# Substitutions in a nanobody against an anti-sigma factor antagonist

The target was an anti-sigma factor antagonist from a Chloroflexota bacterium.

Target sequence: MELNIREYKRANVVRVTGRVDASVAPKFEEALQQQVEGGHAHLILEMDGTDYISSAGVRALISAQKALKAKGGAVLLAQPSSRVKEVLDIAGLDALFQTFADTEAALGSV

Starting nanobody, numbered sequentially like the target: DVQLQASGGGSVQAGGSLRLSCVASQNILNFLSMGWYRQVPGSQRERVALIADDLTKYAGSVEGRFTISRDNAKNSIYLQMNNLKPEDSAVYYCRAGSVNGYWGQGTQVTVSS

Co-folded model of the target and the binder:
């Protein structure tokens, strides 16, 4: 799992590459919570290169969403891979996160 | 193996209320989400309400009228349905989502004008 973080005026953007499996899920959650604790209410996740996400990784997304909703914001998914979309659909969570065709669209919404 | 038992359906006049219950065979904290879906014959199931941790989401057609809730001690979720309309008539299913999706057997809701 590789994370690349970019800051924009109204959001942080995190590119999530590879596998968010159970072994790295704690590090993934920590990285998301650090962005939540920053000044922005919106967090954009670029997930076109995310090959897999575990239930622990999905719980990290839910936790970030809960914290950002309390600040009037949200987690936004940019270009989620077909595997990420499938995992969220099976988990019944596809409507919980707003998705966008690309990062520019997600940035334009905030 | 996960079993979900939905109950509380019935017939009611428009403007009435019903409360659906769904009991899971295991600790509901093991699921990433739970929710209520409904289906009329010939259509796909539509999501009505979703609960994940403290987060809730509703279909636009039921927002403000329906409330999903959870009781962890009873391994149950509920759907309080107020101001019912004939278009709410459907078979209602509860669902638990994890690495797999699990469905309960449906309970019929019939709203007469």
């Amino acid at each position: 799992m590789e994370l690349n973080i970019r800051e924009y005026k109204r959001a942080n953007v995190v590119r999530v590459t590879g596998r968010v499996d159970a072994s790295v899920a704690p590090k993934f959650e920590e990285a998301l919570q650090q962005q939540v604790e920053g000044g922005h209410a919106h967090l954009i996740l670029e997930m076109d290169g995310t090959d897999y996400i575990s239930s622990a990784g999905v719980r990290a997304l839910i936790s970030a969403q809960k914290a950002l909703k309390a600040k009037g914001g949200a987690v936004l998914l940019a270009q989620p891979s077909s595997r990420v979309k499938e995992v969220l659909d099976i988990a019944g969570l596809d409507a919980l996160f707003q998705t966008f065709a690309d990062t520019e669209a997600a940035l334009g919404s905030v | 193996d996960v079993q979900l038992q939905a109950s509380g359906g019935g017939s009611v006049q428009a403007g009435g209320s019903l409360r659906l219950s769904c009991v899971a065979s295991q600790n509901i904290l093991n699921f990433l989400s739970m929710g209520w879906y409904r289906q009329v014959p010939g259509s796909q199931r539509e999501r009505v309400a979703l609960i994940a941790d403290d987060l809730t989401k509703y279909a636009g057609s039921v927002e403000g009228r329906f409330t999903i809730s959870r009781d962890n001690a009873k391994n149950s979720i509920y759907l309080q349905m107020n101001n019912l309309k004939p278009e709410d008539s459907a078979v209602y299913y509860c669902r638990a989502g994890s690495v797999n999706g699990y469905w309960g057997q449906g309970t019929q809701v019939t709203v007469s004008s």

All structures and effects on binding were predicted by computer, and none was measured.

## CDR2 and CDR1 beside target Lys66 and Leu93

The first mutant carried Leu55→Asp in the binder's CDR2, which was predicted to be highly deleterious. Leu55 had lain against target Gln65, Lys66, Lys69 and Leu96. Aspartate formed a salt bridge with Lys69 and still reached Leu96, but lost Gln65 and Lys66. The charge pair apparently could not replace a nonpolar surface fitted against long target side chains.

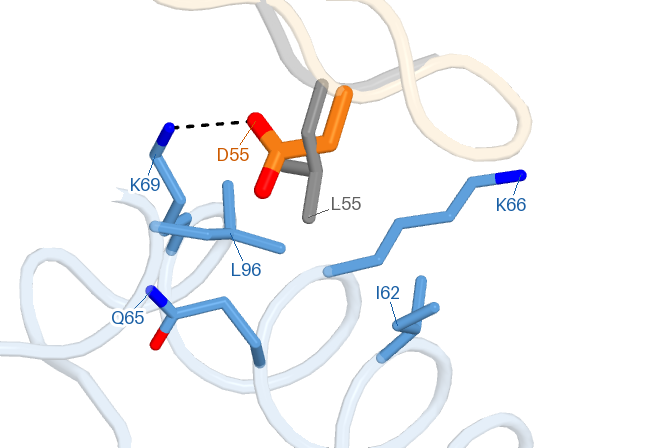
Binder Leu55→Asp near target Gln65, Lys66, Lys69 and Leu96, with the old side chain gray, the new one orange and target residues blue. In every panel, a dashed line is a polar contact in that particular model; the description keeps to bonds found in a majority of the models.

With Leu55→Ile, predicted binding was greatly reduced. The mutant could not be placed reliably on the target, so its contacts were unknown. Isoleucine is as hydrophobic as leucine but branches closer to the backbone, suggesting that shape mattered here too.

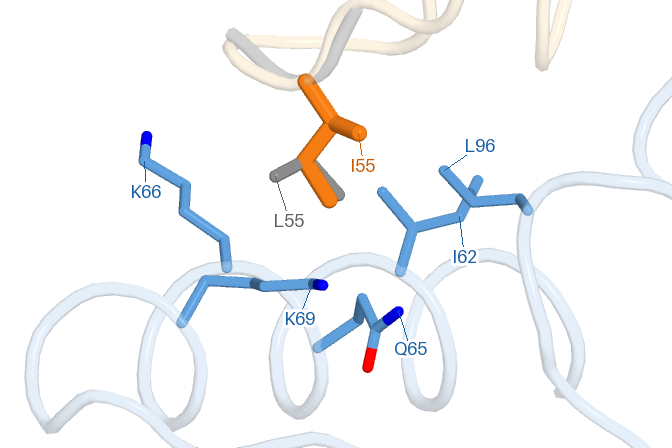
Binder Leu55→Ile, overlaid on the earlier pose, near target Gln65, Lys66, Lys69 and Leu96.

In CDR1, Ser33→Asn was predicted to be very harmful. Both side chains hydrogen-bonded to the backbone of target Ala91 and touched Leu93. Nearby, binder Leu32 traded Ala91 for Leu93, and binder Arg95 gained a hydrogen bond to the Ala91 backbone. The larger amide may have crowded the site, although the contacts did not account for so large a loss.

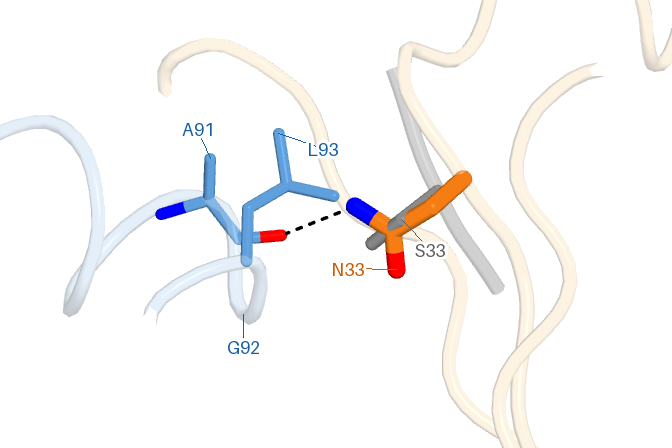
Binder Ser33→Asn beside target Ala91, Gly92 and Leu93.

The next mutant combined Ser33→Lys with Asp54→Glu and Lys57→Ile in CDR2, and the predicted effect was strongly negative. No dependable binding arrangement emerged. Binder Asp54 had formed a salt bridge with target Lys66, while Lys57 had only grazed Ala95. A long, charged lysine might fit poorly in the space of Ser33, but the three substitutions could not be judged separately.

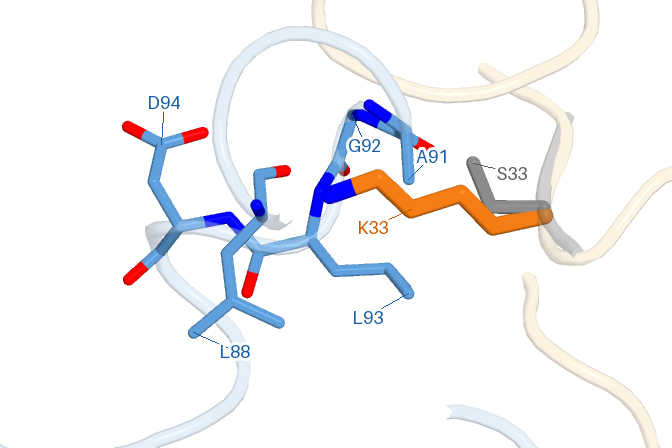
Binder Ser33→Lys, overlaid on the earlier pose, near target Ala91, Gly92, Leu93 and Asp94.

Together, Leu50→Asn and Leu55→Ser in CDR2 and Gly97→Trp in CDR3 were predicted to be highly deleterious. The mutant's position on the target was uncertain. Both leucines had touched target Leu96, so polar replacements plausibly removed its hydrophobic cover. Tryptophan also added bulk where glycine had sat at the margin of target Ile90 and Ala91. Either change could have contributed.

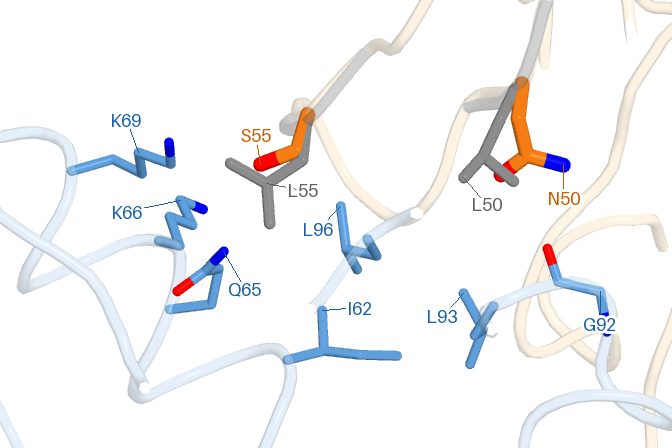
Binder Leu55→Ser and Leu50→Asn, overlaid on the earlier pose, near target Lys66, Lys69, Leu93 and Leu96.

## The surface around target Ile90

Predicted binding was reduced by Leu32→Ile in CDR1 combined with Ser98→Phe and Asn100→Gln in CDR3. Binder Leu32 had rested on target Ser55, Val58, Arg59 and Ala91, and isoleucine no longer reached Ala91. Phe98 spread across target Ser54, Ser55, Val58, Val87 and Ala91, while Gln100 made no lasting contact. Elsewhere, binder Arg47 and Leu50 gained contacts around target Gly92, and binder Leu55 lost Lys69. Added contacts thus did not ensure a better prediction, though no single substitution could be blamed.

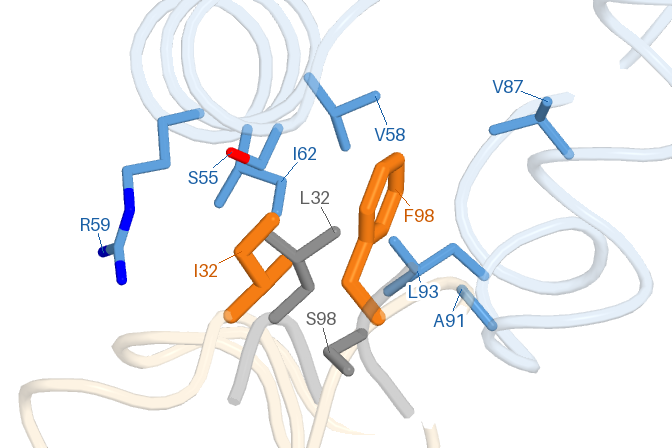
Binder Leu32→Ile and Ser98→Phe near target Ser55, Val58, Arg59, Val87 and Ala91.

Val99→Thr in CDR3 was predicted to be beneficial, and this mutant replaced the starting nanobody as the best design so far. Both residues only brushed target Ser55 and Ile90, so contacts did not explain the gain. Threonine keeps the shape of valine while exchanging a methyl for a hydroxyl, which may suit a partly exposed position.

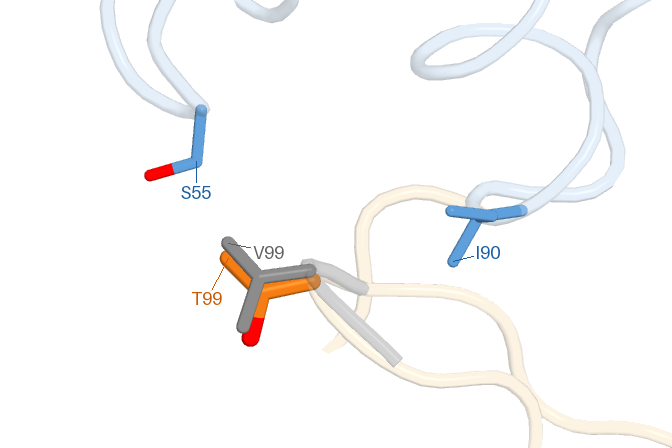
Binder Val99→Thr near target Ser55 and Ile90.

On the Thr99 background, Leu50→Arg was predicted to be very harmful. The nanobody adopted a different pose, in which Arg50 formed salt bridges with target Glu86 and Asp89 and touched Ile90, in place of leucine's contact with Leu96. The charge may have been ill suited to the original nonpolar setting, and its new partners apparently did not compensate.

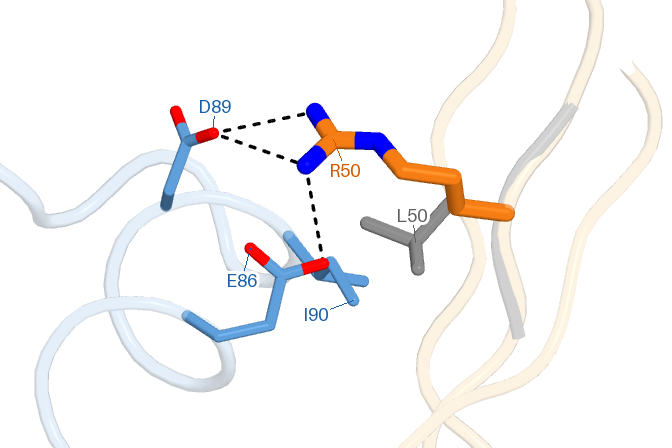
Binder Leu50→Arg near target Glu86, Asp89 and Ile90, with the earlier binder overlaid on the new pose.

For Gly101→Tyr in CDR3, the predicted effect was positive. Glycine had scarcely reached target Ile90, whereas tyrosine settled against it, probably giving this hydrophobic side chain useful cover. The best design so far now carried Thr99 and Tyr101.

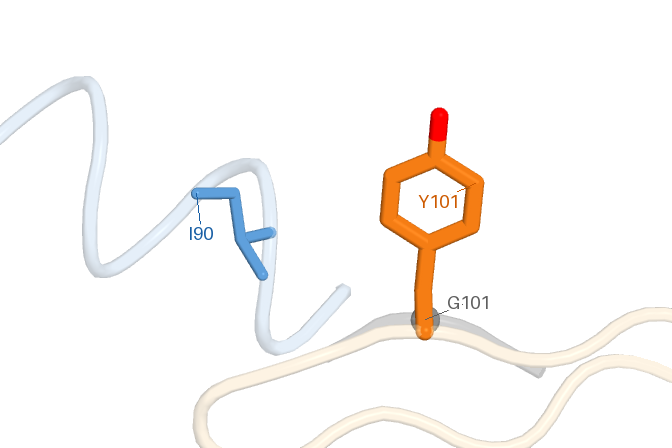
Binder Gly101→Tyr beside target Ile90.

## The loops near target Arg59 and Ala95

Asn30→Asp in CDR1 was predicted to be neutral and was not kept. In this background both residues made only glancing contact with target Arg59. No salt bridge appeared, so placing a negative charge near the arginine seemed insufficient by itself.

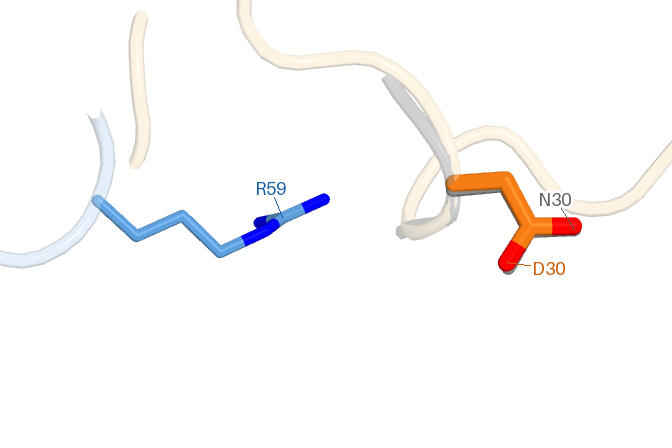
Binder Asn30→Asp near target Arg59.

A mutant with Phe31→Leu in CDR1, Ala52→Pro in CDR2 and Gly97→Phe in CDR3 had greatly reduced predicted binding. It gave no trustworthy model of the complex. The original residues had all been marginal contacts: Phe31 with target Arg59, Ala52 with Ile62, Leu93 and Leu96, and Gly97 with Ile90 and Ala91. Introducing proline or removing glycine restricts the backbone, so altered loop shapes were one possible cause.

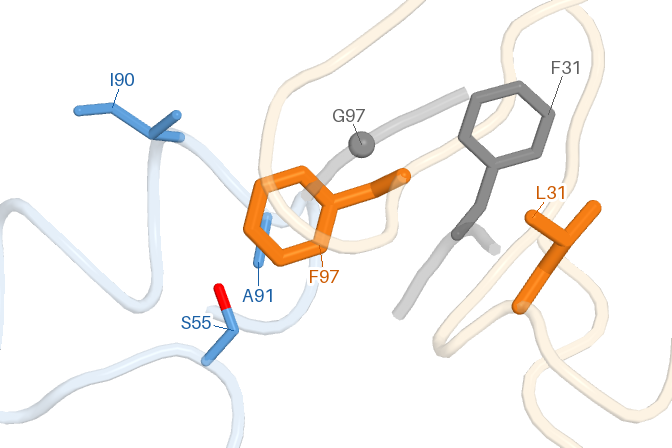
Binder Gly97→Phe and Phe31→Leu, with target Ser55, Ile90 and Ala91.

Phe31→Leu alone was also predicted to be highly deleterious, again without a reliable pose. It was therefore sufficient for a large loss, and the previous mutant revealed little about the other two substitutions. The faint contact with target Arg59 did not explain this sensitivity. The aromatic ring may instead have supported the shape of CDR1.

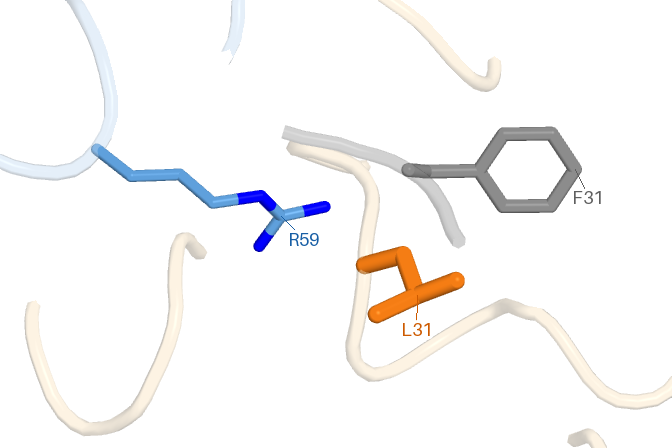
Binder Phe31→Leu, overlaid on the earlier pose, near target Arg59.

Predicted binding was improved by Lys57→Leu in CDR2 together with Asn100→Ser and Tyr101→Phe in CDR3. Leu57 rested against target Ala95, which lysine had only grazed, a reasonable pairing of nonpolar side chains. Ser100, like asparagine, hardly touched target Ile90, and Phe101 engaged it less than tyrosine had. The gain could not be assigned to one substitution, and all three joined Thr99 in the best design so far.

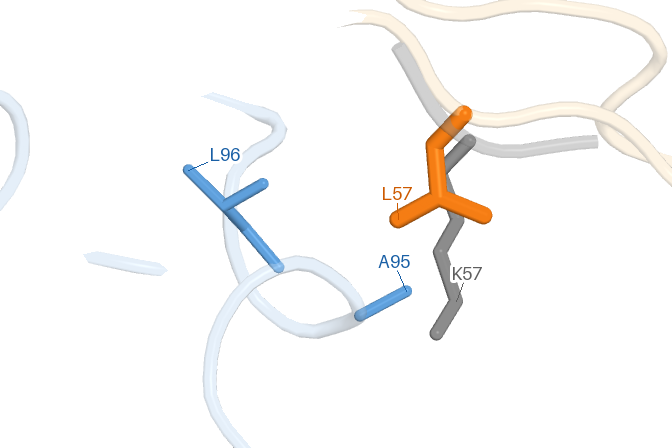
Binder Lys57→Leu near target Ala95 and Leu96.

## The patch at target Val58 and the surrounding loops

Leu32→Met was predicted to be harmful. Methionine kept leucine's contacts with target Ser55, Val58 and Ala91 but exchanged Arg59 for Leu93, and binder Asp53 lost its salt bridge to target Lys66. The longer, more flexible side chain may have seated the nanobody differently despite being hydrophobic.

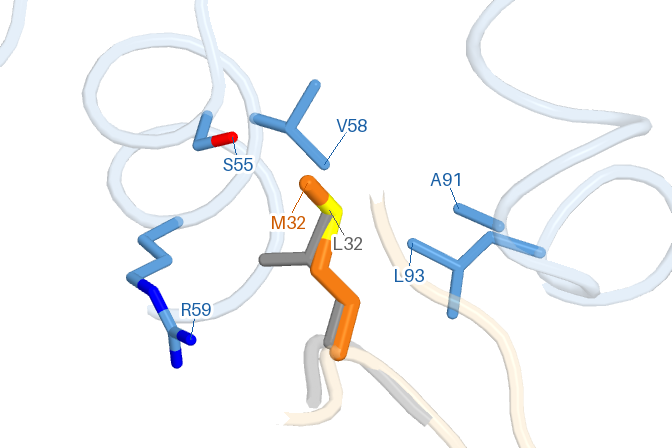
Binder Leu32→Met among target Ser55, Val58, Arg59, Ala91 and Leu93.

The predicted effect of Leu32→Ser was negative as well. Serine only skimmed target Val58, Ile62, Ala91 and Leu93, and the backbone hydrogen bond from binder Leu29 to target Arg59 disappeared. A small polar residue probably left this largely nonpolar patch underfilled.

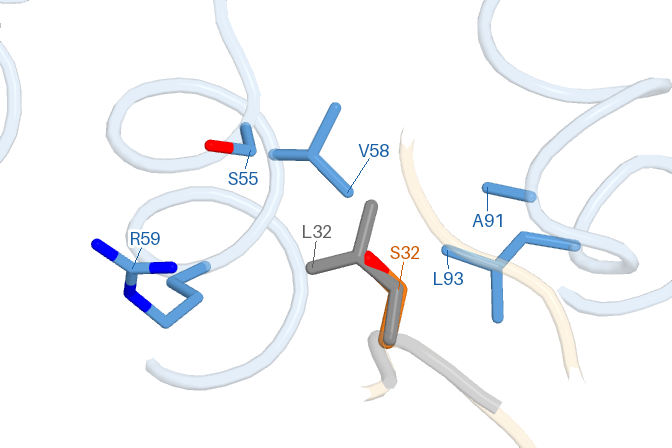
Binder Leu32→Ser among target Ser55, Val58, Arg59, Ala91 and Leu93.

Leu29→Phe and Leu32→Asp in CDR1, combined with Thr99→Ser in CDR3, were predicted to be deleterious. Asp32 hydrogen-bonded to target Ser55, formed a salt bridge with Arg59 and touched Val58, but lost Ala91. Phe29 lacked the backbone hydrogen bond to Arg59, while Ser99, like threonine, stayed at the fringe of target Ile90. The new polar interactions apparently did not offset the losses, whose individual costs were unresolved.

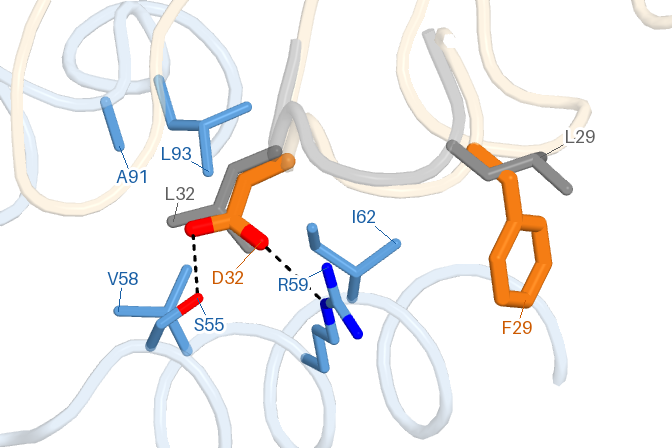
Binder Leu32→Asp and Leu29→Phe near target Ser55, Val58, Arg59 and Ala91.

With Leu32→Lys, predicted binding was sharply reduced. Of leucine's close contacts, lysine retained only target Ser55, and it brought a positive charge near Arg59. Binder Leu29 lost its hydrogen bond to Arg59, and binder Asp53 its salt bridge to Lys66. Repulsion added to lost hydrophobic contact could explain why lysine fared worse than methionine or serine.

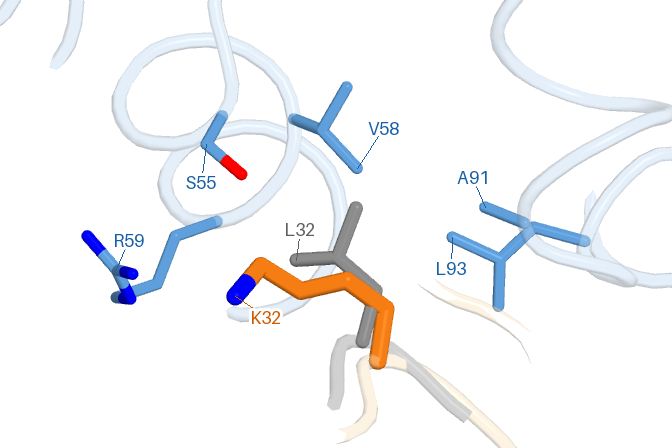
Binder Leu32→Lys among target Ser55, Val58, Arg59, Ala91 and Leu93.

Leu57→Lys, Thr99→Val and Ser100→Asn restored three starting residues and were together predicted to be harmful. Lys57 still lay against target Ala95, so that contact was not unique to leucine. Val99 grazed target Ser55 instead of Ile90, and Asn100 had no persistent partner. Binder Arg95 lost its hydrogen bond to the target Asp89 backbone, binder Leu32 moved from Ala91 toward Ile62 and Leu93, and the hydrogen bond to Arg59 passed from binder Leu29 to Asn30. The result agreed with the earlier gain from Thr99 but did not isolate any one reversal.

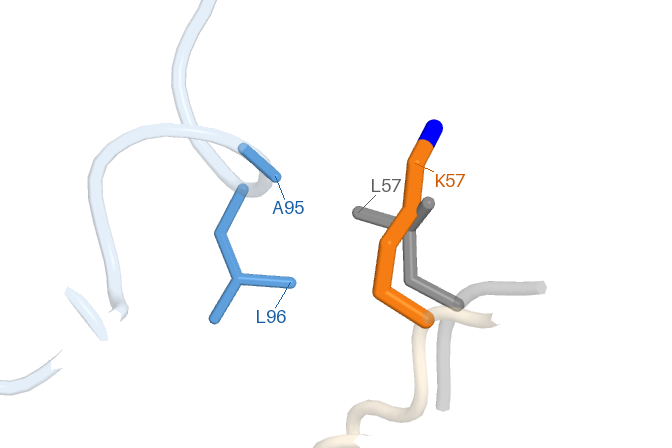
Binder Leu57→Lys near target Ala95 and Leu96.

## What the target wants from a binder

The best design overall carried Lys57→Leu, Val99→Thr, Asn100→Ser and Gly101→Phe. Its predicted binding was greatly improved over the starting nanobody, and its interface was modelled with confidence.

Final sequence: DVQLQASGGGSVQAGGSLRLSCVASQNILNFLSMGWYRQVPGSQRERVALIADDLTLYAGSVEGRFTISRDNAKNSIYLQMNNLKPEDSAVYYCRAGSTSFYWGQGTQVTVSS

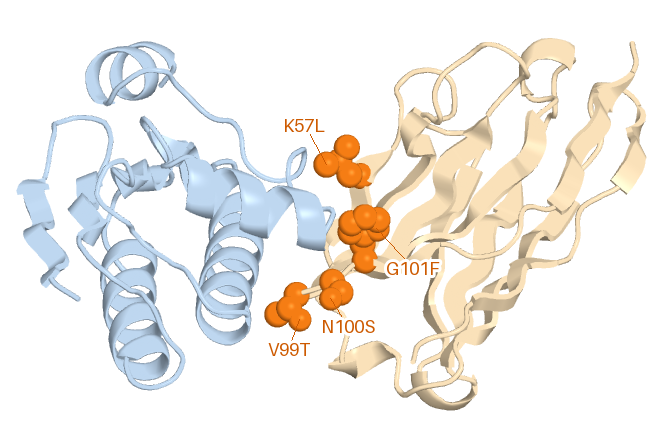
The final complex, with the target pale blue, the binder pale orange and the side chains that differ from the start as orange spheres.

The predictions favored leucine at two central binder positions: Leu32 against target Ser55, Val58, Arg59 and Ala91, and Leu55 against target Gln65, Lys66 and Leu96. Even hydrophobic replacements fared worse at both. They also favored a small hydrogen-bonding serine at binder position 33, beside the target Ala91 backbone, and retention of binder Phe31 and Leu50.

Polar interactions framed these contacts in the final model. Binder Asp53 and Asp54 paired with target Lys66, the binder Leu29 backbone bonded to target Arg59, and binder Arg95 bonded to the backbone of target Asp89 and Ile90.

The predicted gains came at the edges, from threonine at binder position 99 and an aromatic ring at 101 near target Ile90, with Leu57, Ser100 and the choice of Phe101 supported only as a group. The predictions argued against enlarging Ser33, placing a positive charge beside target Arg59, or giving up a well-fitted leucine to gain a salt bridge.